The starting design was an antibody Fv directed against the YlqD protein from Cyanobacteriota. Structures and binding changes alike were computed from predicted interfaces, not measured. Numbering is sequential along each chain.

Target: MDYVSSSLMLKRPVTVKAIVTTRWKEEVQVQLQGQIQQLDEQMQQIDMQGQRTIEEIQKKGASNPQIDNIKSQVNQKKSELLNKKNQLLQQLQQVQLLELDQEVVQAQMESFFRIEKGDNLVRKLNVEVVLRDGVVEEIRGEL

Starting design: VH: QVQLQQSGPGLVKPSGTLSLTCAVSGASVSGVFVWSWVRQSPGRGLEWIGGIAFGGSIAYSPSLKSRVTMSVDQPKNQFSLHLTSVTAADTAVYYCARRQSSRTYWGQGTLVTVSS VL: DIQLTQSPSSLSVSVGDRVTITCRASQAYSKSLAWYQQKPGKAPKLLLYAVDKLESGVPSRFSGSGSGTDFTLTISSLQPEDFATYYCQHGSLRLFFGGGTKVEIK

This is the structural model for those sequences.
Amino acid sequence: MDYVSSSLMLKRPVTVKAIVTTRWKEEVQVQLQGQIQQLDEQMQQIDMQGQRTIEEIQKKGASNPQIDNIKSQVNQKKSELLNKKNQLLQQLQQVQLLELDQEVVQAQMESFFRIEKGDNLVRKLNVEVVLRDGVVEEIRGEL
Amino acid sequence: QVQLQQSGPGLVKPSGTLSLTCAVSGASVSGVFVWSWVRQSPGRGLEWIGGIAFGGSIAYSPSLKSRVTMSVDQPKNQFSLHLTSVTAADTAVYYCARRQSSRTYWGQGTLVTVSS
Amino acid sequence: DIQLTQSPSSLSVSVGDRVTITCRASQAYSKSLAWYQQKPGKAPKLLLYAVDKLESGVPSRFSGSGSGTDFTLTISSLQPEDFATYYCQHGSLRLFFGGGTKVEIK
């Protein structure tokens, strides 16, 4: 007599945490500094583009109000990028101040798991994964 | 010193949308903290609504997931809560919070009443 | 989901009394357990984190202990400002709260 399996595949949330290590801090700093450098390059390109535009319209006899309008547009775009840069600098400071060996929540992922007759579904819905330098150090909860 | 300042209307009509904003000072909203919303019904306990993890990943309470949206406004250094199709059961004090490890630091709270 | 069961739900006590509040978790992995004090009309205030670590500025009469599924908040000698509701909390991204323990004047 064939037995019909009464099992289901379900999805559950999985919290991904990272242990704060010196290597983790260094890698996050490199990532954030790279983003800051990209913003600095964008601001430099905006300055160069604005200057070229001003030079071109000056050759054509542009008025002082026309030149001032371009300068205002350049300053507005740079102000937006400067605000983003200041946010990244604050993130760098927060990372520097983190205590070693504490855990930070990096993400929530979804995982598949199987349930069948006799399982406690509620107990299987609370899972965490703890990473040390990208390597799974601990899995918490009932799998 | 990190401070959380909440704003938003305290009265919402049934079937409407509850919208709250938490302004952060002294830290970046895009930092390594978890930014959370928690509510407390009058005379009842505390209920987690959702949280925003480092890197922008967002998690919601399963019971509210179909009606809730959270977002970050990085230029204004704010994060927000939107809860749609509200009923009287959504009347509560709503708190924003900053989490670091196992520590939670709370905003001042906003009483939101769902009533005609 | 993790359920946190606080006991008792309320206490009637006097200034100077030793107060003990318990929090039982439905699952054993609670290194993130925290305790909060809440007064009427106010937001919860962090007292203890990581089971037994005292938050800066919190008086030393507050202490925490426990492991596994059973956790305790103790006030060694209750003061007038300690009449409040106390909550335990577990979790990192998803948060789970106890039902609260109201500490009232006898």

Heavy CDR-H1 lay along a target helix at Q87, Q90, Q91 and Q94, while CDR-H2 and CDR-L3 covered a target strand from V105 to Q108. The light chain also reached target K17, R123, N126, E128 and R140. This design was the first incumbent, the best so far, on which replacements were made.

## Variant 1

Heavy S28L, A53Y and S57M replaced a serine hydrogen-bonded to target Q87 and Q90, an alanine against target V105, and a serine contacting target A107 and Q108. The predicted effect on binding was strongly unfavorable. No reliable pose emerged, perhaps because three small contact residues had grown and two hydroxyls were gone.

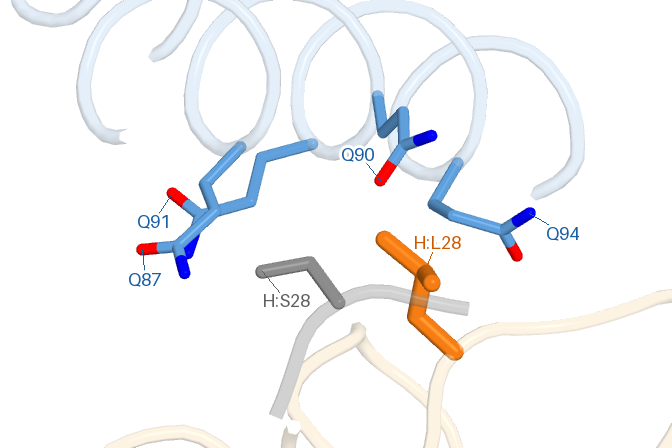
Heavy S28L near target Q87, Q90, Q91 and Q94, with the old side chain gray, the new one orange and target residues blue. Dashes in these pictures mark polar contacts in a single prediction; the text goes by what most predictions agree on, which may be fewer bonds.

## Variant 2

Heavy S30T, F33I and F54G altered residues that, respectively, bonded through the backbone to target Q91, rested on Q94, and grazed Q91, V105 and Q106. Judged against the incumbent, the computed effect was a large reduction in binding. The binder could not be placed with confidence; losing two aromatic rings may have left too little packing surface.

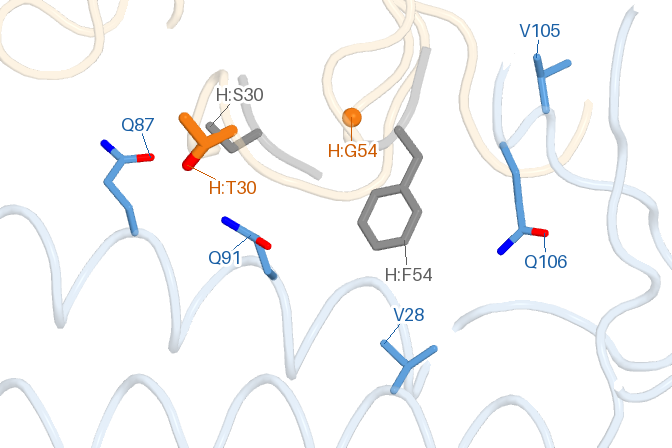
Heavy F54G and S30T, overlaid on the incumbent's pose, near target V28, Q87, Q91, V105 and Q106.

## Variant 3

Light S30K changed a residue without stable contacts, and light S92D one that lay against target K17 and hydrogen-bonded to E128. Predicted affinity improved, and both replacements were carried forward. Light D92 formed a salt bridge with target K17, plausibly outweighing repulsion from target E103 and E128. Light K30 only brushed target R140, and heavy F54 gained contacts with target V104 and V105.

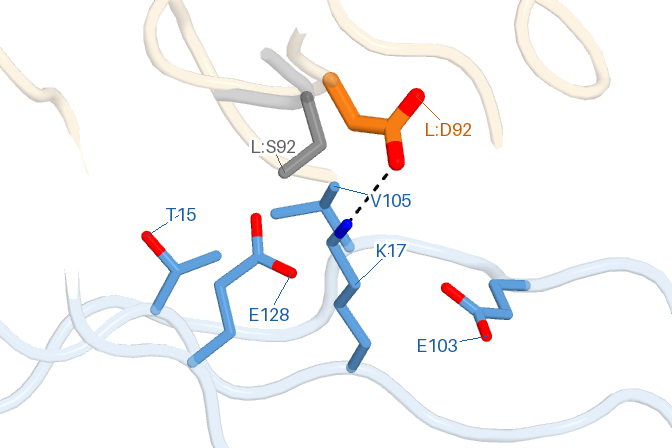
Light S92D among target T15, K17, E103, V105 and E128.

## Variant 4

Heavy F33R and A53F and light D92L replaced residues contacting target Q94, V105 and K17, respectively. Introduced together, they severely impaired modelled binding. The pose was unresolved. Leucine cannot form the salt bridge, though either heavy replacement could also have disrupted packing.

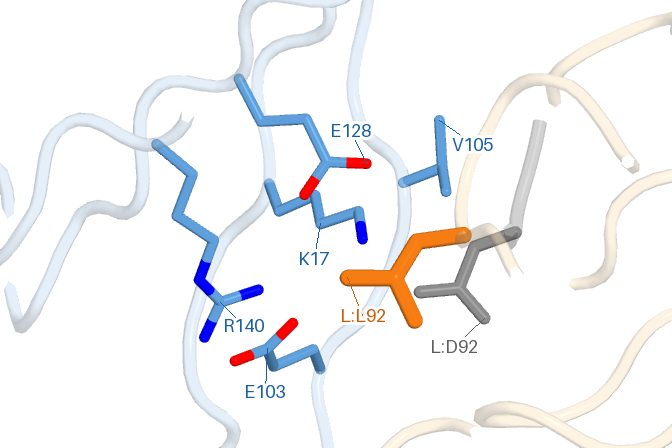
Light D92L, overlaid on the incumbent's pose, near target K17, E103, V105, E128 and R140.

## Variant 5

Heavy A59G and light K31E changed residues that grazed target Q108 and D101, respectively, while light D92W replaced the partner of target K17. Engagement was expected to be greatly impaired. No dependable pose was found. Besides the missing salt bridge, a glutamate near target D101 may have been repelled.

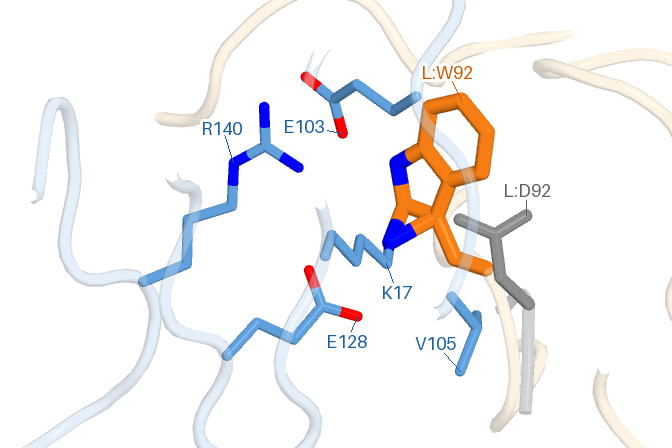
Light D92W near target K17, E103, V105, E128 and R140.

## Variant 6

Heavy A27Q and V34F and light D92Y enlarged residues that, respectively, skimmed target Q90 and Q94, packed against V105, and paired with K17. The predicted effect was highly unfavorable. Placement was again uncertain, possibly reflecting crowding at target V105 and loss of the charge pair.

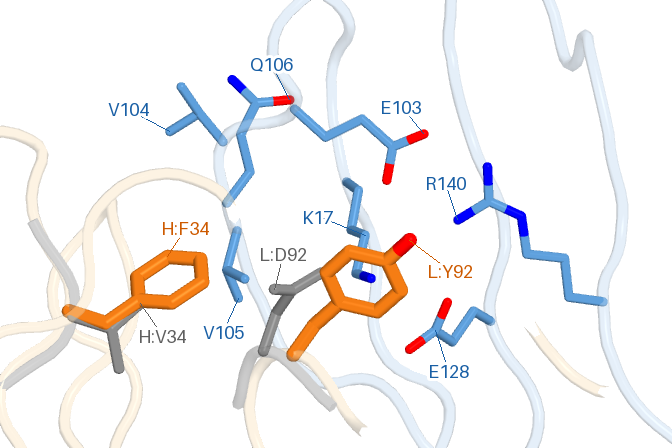
Light D92Y and heavy V34F, overlaid on the incumbent's pose, near target K17, E103, V105 and E128.

## Variant 7

Heavy S30L, A53P and I58M replaced residues that, respectively, brushed target Q91, packed against V105, and brushed Q108. The computed effect was a reduction in binding relative to the incumbent. Heavy L30 bonded through its backbone to target Q91, P53 met target V105 and Q106, and M58 made no lasting contact. Heavy S57 lost its hold on target A107 and Q108, suggesting that proline may have reshaped CDR-H2.

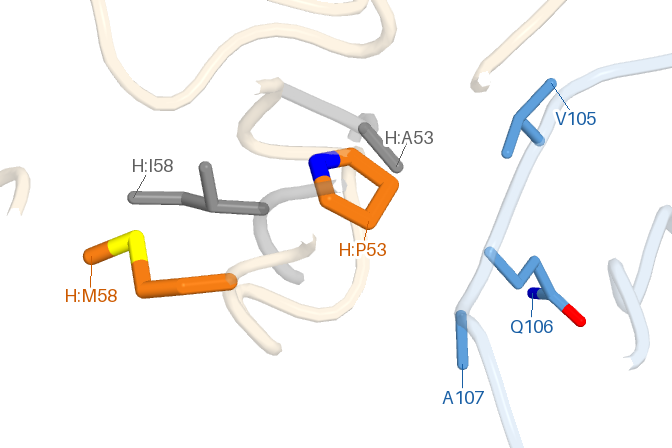
Heavy A53P and I58M near target V105, Q106 and A107.

## Variant 8

Heavy I58T changed a residue marginally touching target Q108; light V51A and L95M changed residues with no persistent target contact. Predicted affinity improved over the incumbent, and all three were kept. The new side chains engaged the target no more than the old, and some contacts elsewhere disappeared, so the contacts did not explain the gain.

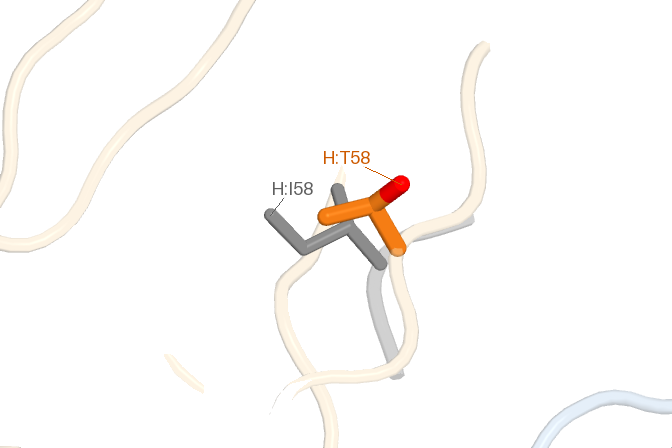
Heavy I58T, with no target residue close enough to be drawn.

## Variant 9

Heavy F54W enlarged a ring skimming target V104 through Q106. Light Y29F removed the hydroxyl of a tyrosine that lay against target R140 and hydrogen-bonded to the G141 backbone. Together they sharply impaired modelled binding. The binder adopted a different pose, with heavy W54 at target D47, G50, Q51, I54, K71 and V74, and light F29 disengaged. Losing the hydroxyl may have loosened the original placement.

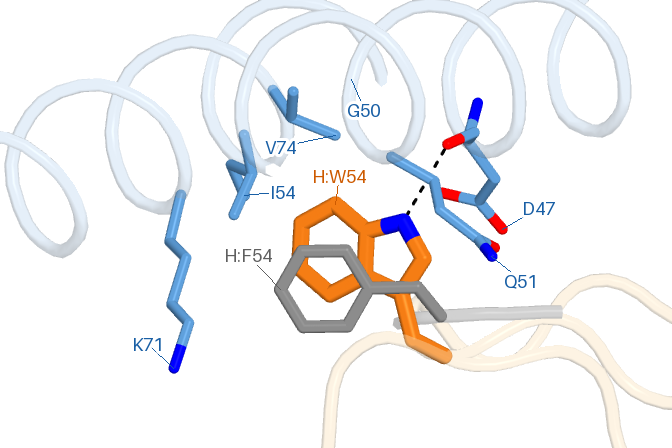
Heavy F54W, with the incumbent overlaid on the variant's pose, near target D47, G50, Q51, I54, K71 and V74.

## Variant 10

Light Y29F and D92S altered the contacts with target R140 and G141 and with target K17, respectively. Engagement was expected to be much weaker. No trustworthy pose remained, consistent with removing two polar anchors at once.

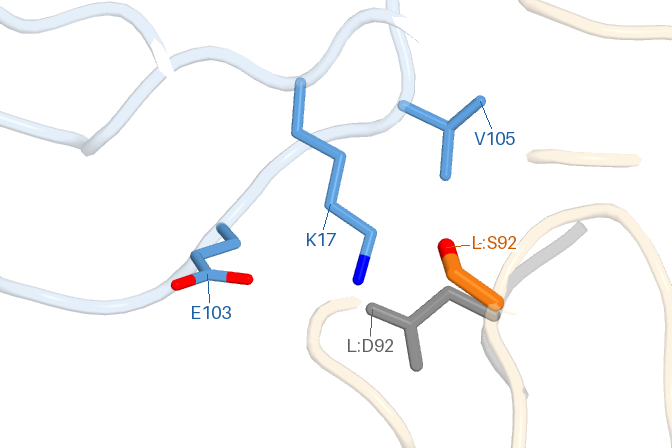
Light D92S, overlaid on the incumbent's pose, near target K17, E103 and V105.

## Variant 11

Heavy S28Y replaced a serine nestled against target Q87 and Q91 and hydrogen-bonded to Q90 and Q91. Heavy A59P and light Y49F changed residues grazing target Q108 and E99, respectively. The predicted effect was strongly unfavorable. Heavy Y28 retained only packing against target Q90, heavy P59 met target Q108, and light F49 made no stable contact. Heavy Q74 and P75 lost backbone bonds to target Q87 and N83, suggesting that the tyrosine pushed the helix away.

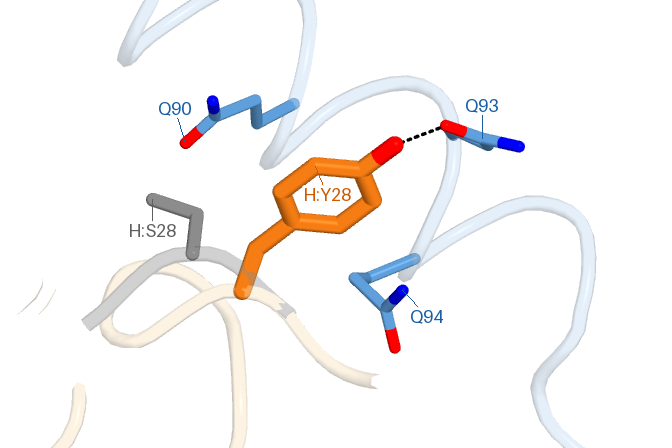
Heavy S28Y, with the incumbent overlaid on the variant's pose, near target Q90, Q93 and Q94.

## Variant 12

Light Y29N and K31N shortened residues that hydrogen-bonded to the target backbone at G141 and D101, respectively. Against the incumbent, the computed effect was a large reduction in binding. Light N29 merely brushed target E128 and R140, and light N31 lost contact. Asparagine was probably too short to make either bond.

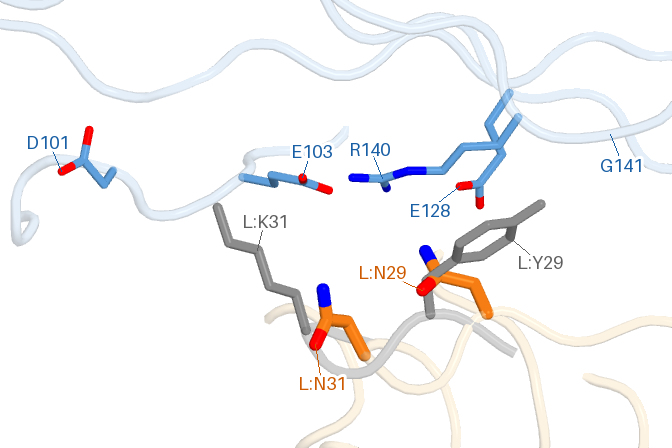
Light Y29N and K31N near target D101, E103, E128, R140 and G141.

## Variant 13

Heavy F54W, R99Q and Q100V replaced, respectively, the ring skimming target V104 through Q106, an arginine without stable contacts, and a glutamine that lay against target L98 and bonded to the E103 backbone. Predicted affinity improved, and all three were carried forward. Heavy W54 packed against target W24 and V28, whereas heavy Q99 stayed unengaged and V100 only grazed target L98. The larger ring plausibly helped by reaching a hydrophobic patch, this time with light Y29 intact, but its contribution was not isolated.

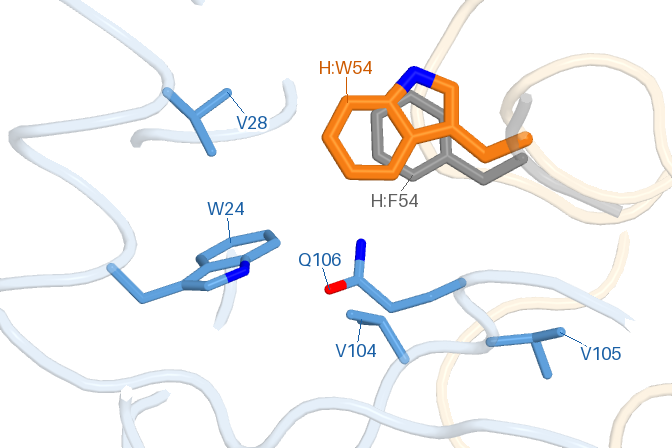
Heavy F54W near target W24, V28, V104, V105 and Q106.

## Variant 14

Light Y29S and D92S replaced the tyrosine at target R140 and G141 and the aspartate paired with target K17. In this binder, they impaired modelled binding. Light S29 still packed against target R140 and light S92 hydrogen-bonded to target E128, apparently too little to offset the lost G141 bond and salt bridge.

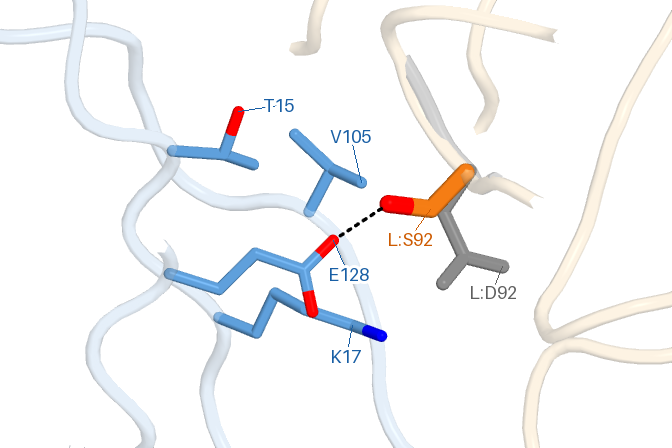
Light D92S near target T15, K17, V105 and E128.

## Resulting design

Variant 13 was the best overall, with a confidently modelled interface and predicted binding far above that of the starting design. It carried heavy F54W, I58T, R99Q and Q100V and light S30K, V51A, S92D and L95M.

Final design: VH: QVQLQQSGPGLVKPSGTLSLTCAVSGASVSGVFVWSWVRQSPGRGLEWIGGIAWGGSTAYSPSLKSRVTMSVDQPKNQFSLHLTSVTAADTAVYYCARQVSSRTYWGQGTLVTVSS VL: DIQLTQSPSSLSVSVGDRVTITCRASQAYKKSLAWYQQKPGKAPKLLLYAADKLESGVPSRFSGSGSGTDFTLTISSLQPEDFATYYCQHGDLRMFFGGGTKVEIK

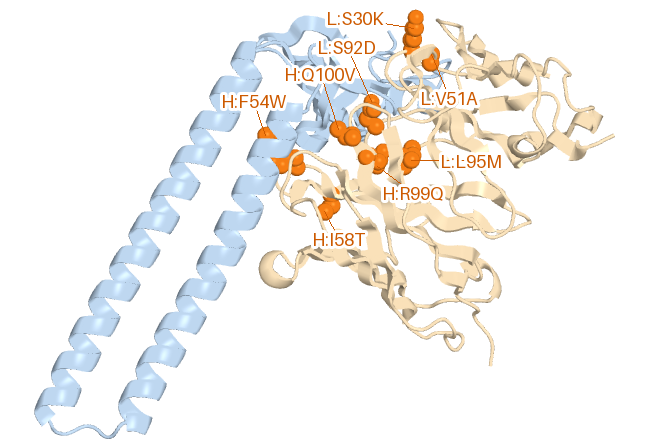
The final complex, with the target pale blue, the binder pale orange and side chains differing from the start as orange spheres.

Because replacements were always combined, the preferences at single positions remained inferences. On the heavy chain, the predictions favored a small hydrogen-bonding serine at 28 among target Q87, Q90 and Q91, phenylalanine at 33 against target Q94, and tryptophan at 54 against target W24 and V28. Compact residues at heavy 34, 53 and 57 suited the target strand from V105 to Q108.

On the light chain, they favored tyrosine at 29 for target R140 and G141, lysine at 31 for target D101 and E103, and aspartate at 92 for target K17, with leucine at 93 covering target T15, V105 and Q108. They disfavored bulky residues at heavy 28, 34 and 53, proline at heavy 53, and removing the hydroxyl-bearing ring at light 29 or the charges at light 31 and 92.